# Shaping an antibody against an AsnC-family regulator

The target is an AsnC-family transcriptional regulator from Pseudomonadota, possibly a single domain of it. Its site combines a helical face, neighboring strands rich in arginine, and adjoining loops.

Target sequence: MTFIVMVELERERIDQLDAFRRIVRKEVQVQQCYYVTGEADFTLICTARNMADFEALTQRLFFENANVRRFRTSVVMDRAKVGLSVSTEEE

Starting antibody Fv: VH: QVQLQESGPGLVKPSETLSLTCTVSGGSIRYNDWSWVRQPPGKGLEWIGYIEHDGRTYYNPSLKSRLTISVDMSKSQFSLTLSSATAADTAVYYCARIFIYDDLPIARYWGQGTLVTVSS VL: DIVMTQSPLSLPVTPGEPASISCRSSQSLVYSLGRNGLAWYLQKPGQSPQLLIYLASNRTSGVPDRFSGSGSGTDFTLKISRVEAEDVGVYYCMQNFERPPTFGQGTRLEIK

Modelled complex:
């Protein structure tokens, strides 16, 4: 199963952002992590075997991390298109 | 680590305003969500309300007409006021930091609590 | 408001024996993918409440595996497989499915 997770941190201190990046980089179930604009600080692409496995992931990454104040989950129903390439030929 | 400490007068006269402050240390007041919970002596827990980091408030309907929760970012404090106090408002008051999981608020870090007695 | 009803309200237990606490909600707490907005707290004597279980069945870090939560919809159970002296206190269920969160009346667990 694939999940899109928007994470909000206590971002008053820059060391909290770096600490979160280090945790996420070690986590094999986090496939992608983006530092984003808007109310959320990070958007993650996570994979899990099932919902219980995902909840265990969120417990260790977010719930038990005092640096995290909120997260929101979207379950991916279909991977209609996946890619990161950017064309430079037009415009 | 985040630490929370309630403070305020231990005695409030009936019809006066009950007023409490929670001082936050080891964490940001600005980027977190905060709650008040109370417990009458020898009784169960009652959720009072919480305030989100953007200033939105969510109040227990039974208290809403008398209740204000606010944040003072300059003092790293958040506050509770409850007007027109009665003996029914006698309780231990806890402040807490909320973690929000898919819009489900959960009180994760708690203060030690402070007793407020409403009596003449 | 969602009303949370606990039973029993008083639970004397011999050390080493199992314990079971029931919690019922006035409406379904199922919100997403079969998940339930229900938590369990323990308040030990003279202490602030501490979170044991969230989403009906997820133990928080540091909570022993002798604690387990189960149930769905309107009926929930907290079980302690082998009660220890440190487990004494008042257990509260709480719904966070709908604002405002509401608590059960509490179950006082005591050692006989």
């Amino acid at each position: 199963m694939t999940f899109i997770v928007m994470v909000e941190l206590e971002r008053e201190r820059i060391d909290q952002l770096d600490a979160f990046r280090r945790i996420v980089r070690k986590e094999v179930q986090v496939q992608q992590c983006y530092y984003v604009t808007g109310e959320a600080d990070f958007t993650l692409i996570c994979t899990a075997r099932n919902m219980a496995d995902f909840e265990a992931l969120t417990q260790r990454l977010f719930f038990e991390n005092a640096n995290v104040r909120r997260f929101r989950t979207s379950v991916v129903m279909d991977r209609a298109k996946v890619g990161l390439s950017v064309s430079t030929e037009e415009e | 680590q985040v630490q929370l400490q309630e403070s305020g007068p231990g005695l409030v006269k009936p019809s006066e305003t009950l007023s409490l402050t929670c001082t936050v240390s080891g964490g940001s007041i600005r980027y977190n969500d905060w709650s008040w919970v109370r417990q009458p002596p020898g009784k169960g827990l009652e959720w009072i309300g919480y305030i989100e980091h953007d200033g939105r408030t969510y109040y227990n309907p039974s208290l809403k007409s008398r209740l204000t929760i606010s944040v003072d970012m300059s003092k790293s404090q958040f506050s509770l006021t409850l007007s027109s106090a009665t003996a029914a408002d006698t309780a231990v008051y806890y402040c807490a930091r909320i973690f929000i999981y898919d819009d489900l608020p959960i009180a994760r870090y708690w203060g030690q609590g402070t007793l407020v007695t409403v009596s003449s | 408001d969602i009303v949370m009803t606990q039973s029993p309200l008083s639970l004397p237990v011999t050390p080493g024996e199992p314990a079971s606490i029931s919690c019922r909600s006035s409406q379904s707490l199922v919100y997403s993918l079969g998940r339930n907005g229900l938590a369990w707290y323990l308040q030990k004597p003279g202490q602030s409440p501490q979170l044991l279980i969230y989403l009906a069945s997820n133990r928080t870090s540091g909570v022993p595996d002798r604690f387990s939560g189960s149930g769905s919809g309107t009926d929930f159970t907290l079980k302690i497989s082998r009660v220890e002296a440190e487990d004494v206190g008042v257990y509260y269920c709480m719904q966070n499915f709908e604002r405002p969160p509401t608590f059960g009346q509490g179950t006082r667990l005591e050692i006989k």

Antibody residues carry HC for the heavy chain or LC for the light chain, and all others belong to the target. Numbering runs sequentially along each chain and follows no antibody scheme. Every binding outcome here, like every structure, comes from computation rather than measurement. Each candidate is built on the current lead, initially the starting antibody.

## The strand arginines and the helical face

What happens when HC S28A, HC N32D, HC I100V and HC D103Y are made together? Predicted binding is much weaker. In the current lead, HC S28 and HC N32 touch target E10 and R69 respectively, HC I100 pairs its backbone with R69 and F71, and HC D103 forms a salt bridge with R72. Tyrosine cannot supply that charge, but the candidate has no reliable modelled position, and no single substitution can be blamed.

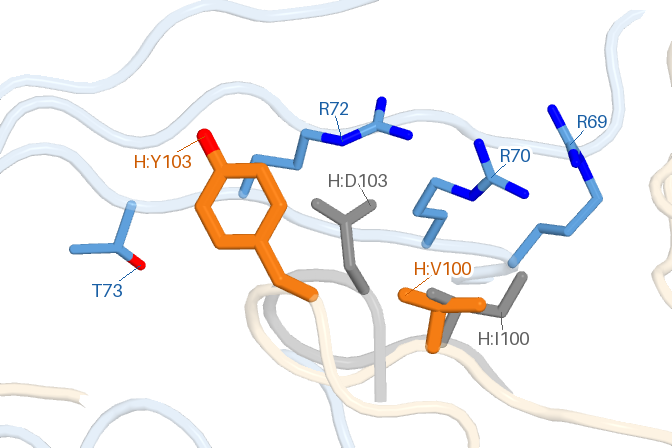
HC I100V and HC D103Y are shown near target R69, R70, R72 and T73, with old side chains gray, new ones orange and target residues blue. Here and below, any dashes link polar atoms that lie close in one sampled model; the description keeps to bonds found in a majority of the models.

How does LC R35L fare alone? Predicted affinity decreases. The arginine lies against target M51 and E55, whereas the leucine candidate cannot be placed with confidence. Losing a positive charge beside E55 may matter, at least in this sequence background.

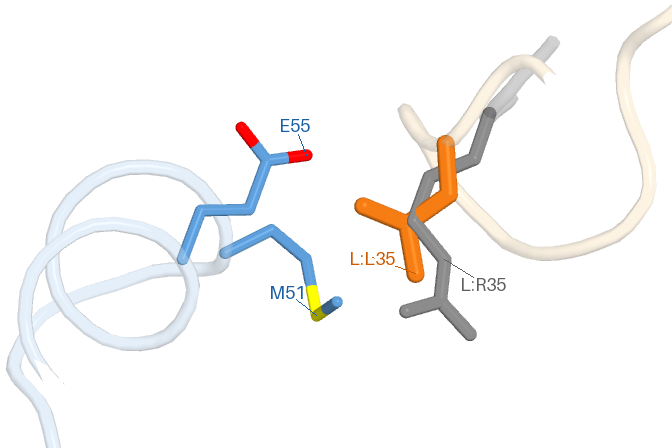
LC R35L is shown beside target M51 and E55.

What follows from LC S32Y, LC N58R and LC T60V? Predicted binding is essentially unchanged, so the current lead stays. LC N58 hydrogen-bonds to target E55, while LC R58 makes a salt bridge there, bonds to the A52 backbone and lies along A56 and Q59. LC V60 meets F63 as the threonine does, and LC Y32 just grazes T73. Added contacts evidently need not improve the prediction.

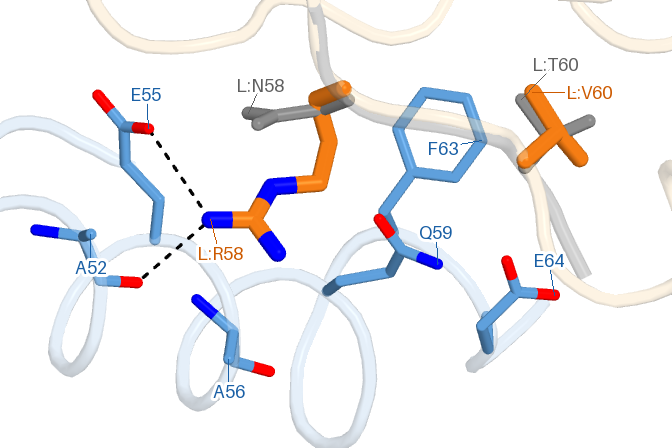
LC N58R and LC T60V are shown with target A52, E55, A56, Q59 and F63.

What if LC S32Y and LC N58R come with HC H53N and HC Y101Q? Predicted affinity increases, and this candidate becomes the current lead. LC Y32 hydrogen-bonds to the target T73 backbone, where serine has no lasting contact. LC R58 trades the asparagine's bond to E55 for one to Q59 and rests against E55 and A56. HC N53 keeps the bond to R69, and HC Q101 still touches F71. The longer light-chain side chains may help through their reach, but both also occur in the previous candidate, so the combination seems to matter.

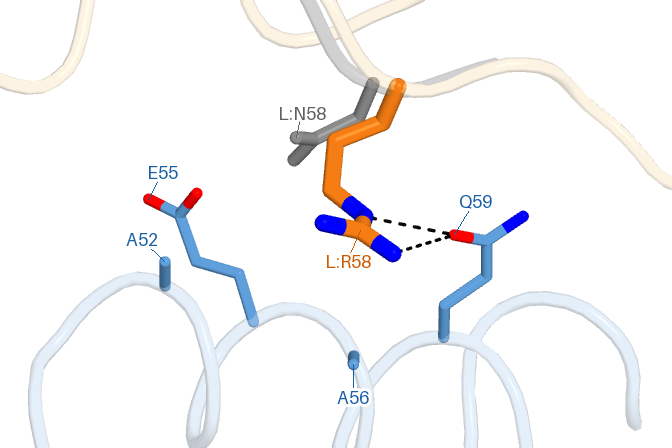
LC N58R is shown with target A52, E55, A56 and Q59.

Which way do HC Y31M, LC Y54S, LC R58I and LC T60N move the prediction? The predicted effect is strongly negative, and no dependable arrangement emerges. In the current lead, HC Y31 contacts target E10 and R69, LC R58 bonds to Q59, and LC Y54 and LC T60 flank F63. Serine is probably too small to replace the tyrosine's cover over Q59 and F63, and the isoleucine side chain cannot hydrogen-bond.

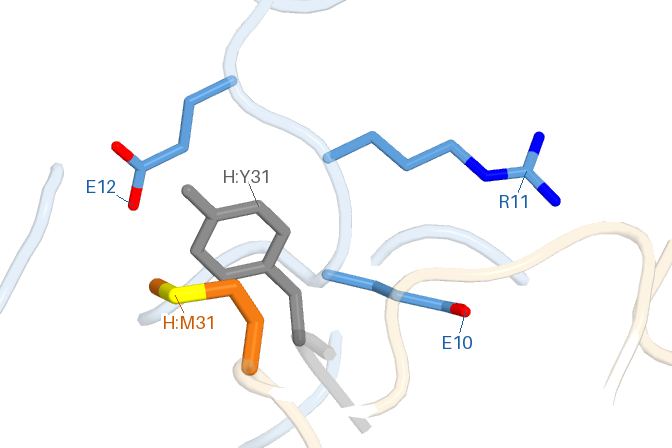
HC Y31M is shown near target E10, R11 and E12.

What is the effect of HC E52L, HC N53S, HC D103G and LC R35L? Predicted binding is weaker. HC E52 and HC D103 form salt bridges with target R70, but leucine only brushes it and glycine makes no lasting contact. HC S53 bonds to R70 as well as R69, and HC D33 picks up a bridge to R70, apparently without making up for the lost acids. LC L35 stays against E55 but loses M51.

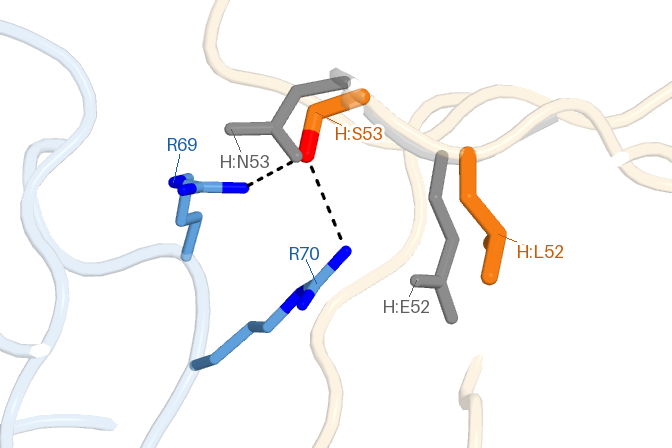
HC N53S and HC E52L are shown with target R69 and R70.

## The strand edge and the F63 patch

How do HC D102W and LC Y54P perform together? Predicted affinity decreases sharply, and the antibody's placement becomes uncertain. In the current lead, HC D102 pairs its backbone with target F71 and hydrogen-bonds to T73, a polar fit that bulky tryptophan may disrupt. Proline removes the LC Y54 ring from Q59 and F63 and could distort the framework. Either substitution might be responsible.

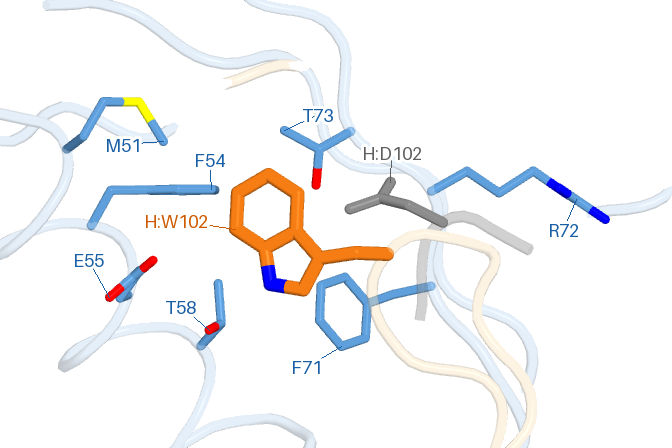
HC D102W is shown among target M51, F54, E55, T58, F71, R72 and T73.

What does HC R108K do by itself? The predicted effect is positive, and the lysine is carried forward. Arginine lies against target F63 and forms a salt bridge with E64. Lysine keeps the F63 contact but exchanges the bridge for a hydrogen bond to the F63 backbone. The gain belongs to this substitution, perhaps because a compact amine suits the carbonyl near the helix end.

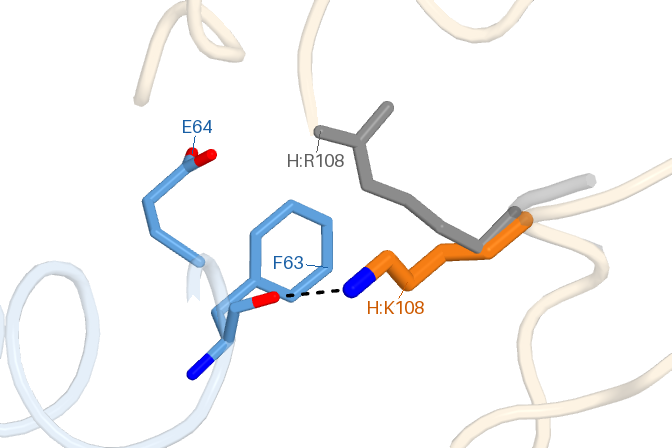
HC R108K is shown beside target F63 and E64.

What comes of HC Y31P, HC D102S, HC K108H and LC L33I? Predicted binding is far weaker, with no trustworthy structure to inspect. In the current lead, HC Y31 touches target R11 and bonds through its backbone to R69, a geometry proline may disturb. Serine may not reproduce the bonds from HC D102 to T73, and histidine lacks the reach of HC K108 toward F63. Isoleucine also reshapes the side chain with which LC L33 meets M51 and V75.

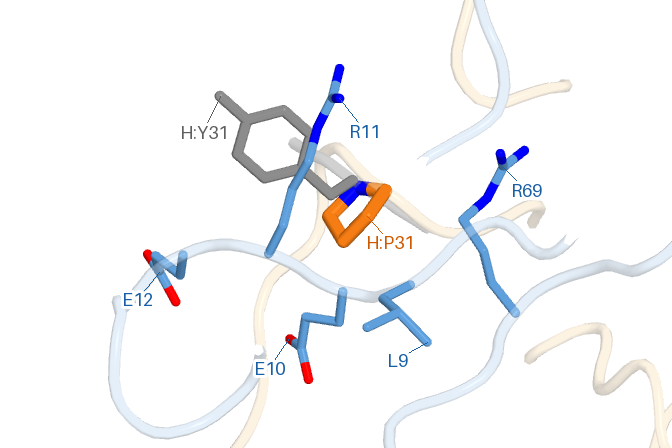
HC Y31P, laid onto the earlier design's pose, is shown near target E10, R11, E12 and R69.

Where do HC D54S, LC G37A, LC T60V and LC R99V take the design? Predicted binding is stronger, making this the current lead. Only LC V60 touches the target, replacing threonine against F63, while HC D102 newly nestles against T73. Valine plausibly suits an aromatic neighbor, but it also appears in the earlier neutral candidate, so indirect effects from the other substitutions may contribute.

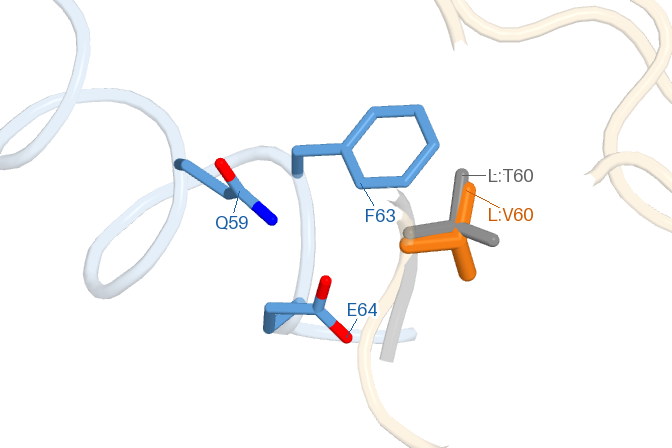
LC T60V is shown with target Q59, F63 and E64.

## The E10 loop and the interface rim

How does a candidate with HC R97E, HC I100V, HC Y109D and LC R58F compare? Predicted affinity decreases greatly. HC R97 forms a salt bridge with target E10 and bonds to the A66 and V68 backbones. Glutamate instead sets a negative charge beside E10, making repulsion a likely cause. LC F58 loses the bond to Q59, HC D109 loses a faint touch on A66, and HC D33 and HC N53 let go of R69. HC V100 preserves the isoleucine's contacts.

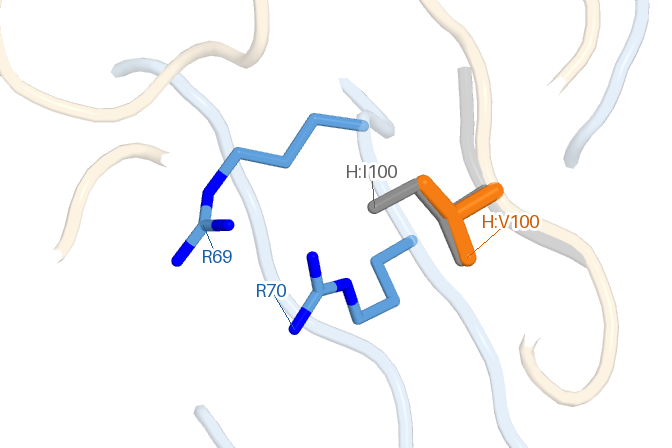
HC I100V is shown with target R69 and R70.

What results from HC G27D, HC N53I and LC Y54S? The predicted effect is strongly negative, and the complex cannot be modelled with confidence. In the current lead, the HC G27 backbone bonds to target R11, possibly in a conformation that favors glycine. Isoleucine cannot make the side-chain bond from HC N53 to R69, and serine again takes the LC Y54 ring away from Q59 and F63.

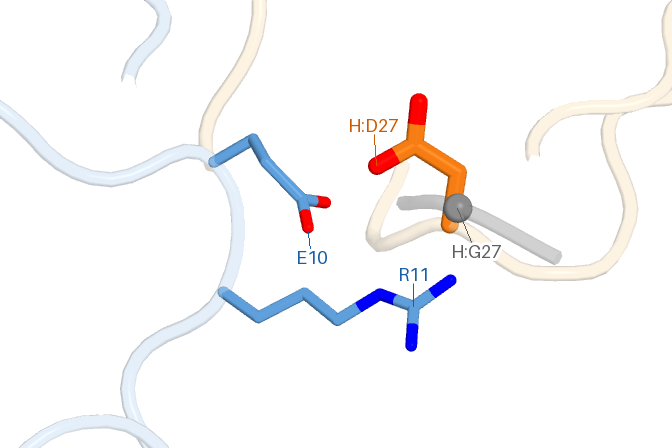
HC G27D is shown near target E10 and R11.

What happens when HC A107I accompanies LC R35L? Predicted affinity increases, and both enter the current lead. LC L35 stays against target E55 but gives up the arginine's salt bridge, HC D102 sits less closely against T73, and neither HC A107 nor HC I107 holds a steady target contact. The contacts do not explain the gain. Because LC R35L alone weakens predicted binding in the starting antibody, either its partner substitution or the changed background probably matters.

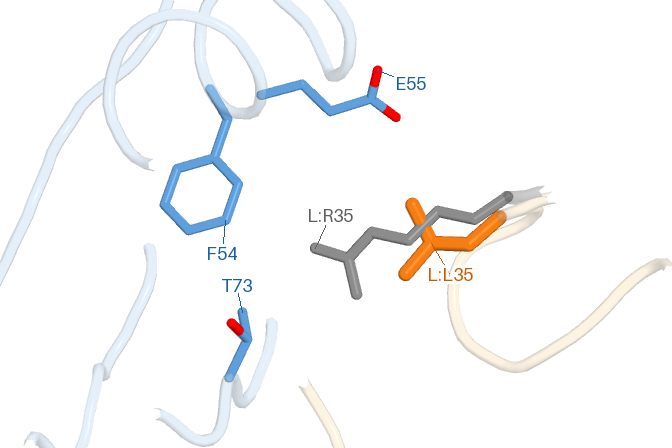
LC R35L is shown with target F54, E55 and T73.

How does the prediction respond to HC I29V, LC Y31A and LC P101L? Predicted binding is stronger, and the candidate takes over as the current lead. None of these positions steadily touches the target before or after, although HC D102 settles back against T73. A change in loop shape is possible, but the contacts leave the cause open.

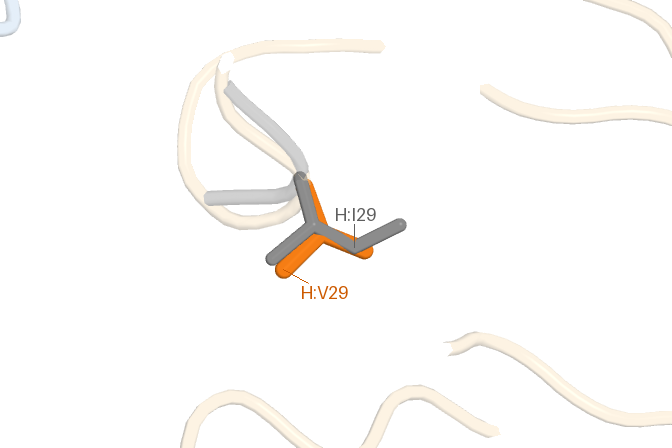
HC I29V is shown with no target residue close enough to draw.

What do HC D103R, LC Y54H and LC R58K produce? The predicted effect is negative. HC D103 forms salt bridges with target R70 and R72, whereas arginine presses a like charge against R72. That reversal probably outweighs the new salt bridge from LC K58 to E55. LC H54 keeps a ring against F63 and hydrogen-bonds to Q59, which the tyrosine simply lies against.

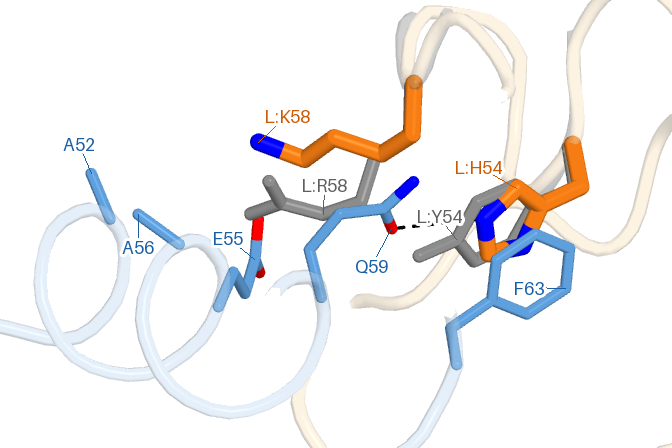
LC R58K and LC Y54H are shown with target E55, A56, Q59 and F63.

How do HC Y31K, HC D102E, LC L33I and LC L35V fare? Predicted binding is much weaker. HC K31 exchanges contact with target R11 for a salt bridge to E12, and HC E102 keeps the aspartate's bonds to F71 and T73. LC I33 still meets M51, T73 and V75, and LC V35 skims E55 as leucine does. Elsewhere, HC E52 loses its bridge to R70, but the contacts hardly account for so large a drop.

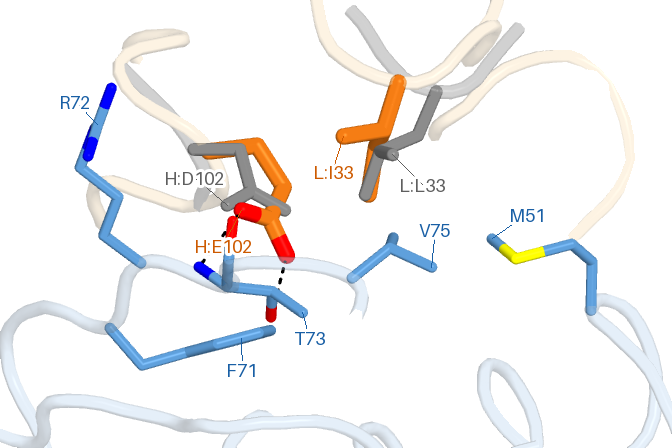
HC D102E and LC L33I are shown with target M51, F71, R72, T73 and V75.

## The whole interface

The best design is the candidate that adds HC I29V, LC Y31A and LC P101L, and its predicted binding is far stronger than that of the starting antibody. It inherits HC H53N, HC D54S, HC Y101Q, HC A107I and HC R108K, along with LC S32Y, LC R35L, LC G37A, LC N58R, LC T60V and LC R99V.

Final sequence: VH: QVQLQESGPGLVKPSETLSLTCTVSGGSVRYNDWSWVRQPPGKGLEWIGYIENSGRTYYNPSLKSRLTISVDMSKSQFSLTLSSATAADTAVYYCARIFIQDDLPIIKYWGQGTLVTVSS VL: DIVMTQSPLSLPVTPGEPASISCRSSQSLVAYLGLNALAWYLQKPGQSPQLLIYLASRRVSGVPDRFSGSGSGTDFTLKISRVEAEDVGVYYCMQNFEVPLTFGQGTRLEIK

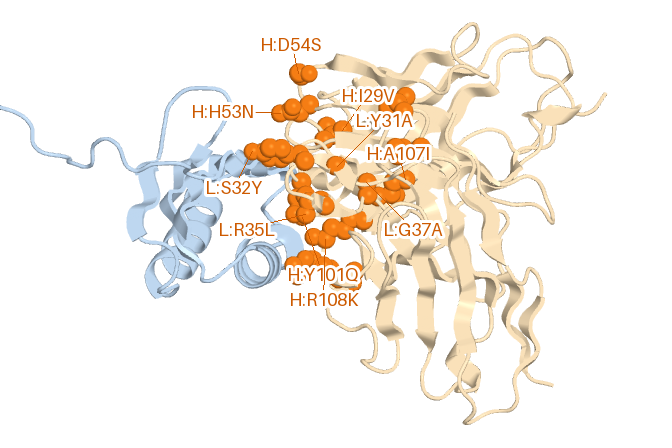
The final complex is shown with the target pale blue, the binder pale orange and side chains that differ from the start as orange spheres.

The predictions favor a heavy-chain loop that pairs with the target strand through the backbones of HC I100 and HC D102, while aromatic HC F99, never varied, sits among F62, F63, V68 and F71. Around it they favor complementary charge: acids at HC D33, HC E52 and HC D103 for target R69, R70 and R72, and basic HC R97 for E10. Polar HC N53 bonds to R69.

On the helical face, they favor surrounding target F63 with aromatic LC Y54, nonpolar LC L51 and LC V60, and HC K108, the only gain traced to a single substitution. LC R58 lies against E55, LC Y32 reaches the T73 backbone, and nonpolar LC L33 covers M51 and V75.

The predictions disfavor candidates that reverse the charge of HC R97 or HC D103, strip the acids facing R70, or replace HC Y31, HC D102 or LC Y54, though each of these warnings rests on substitutions made in combination.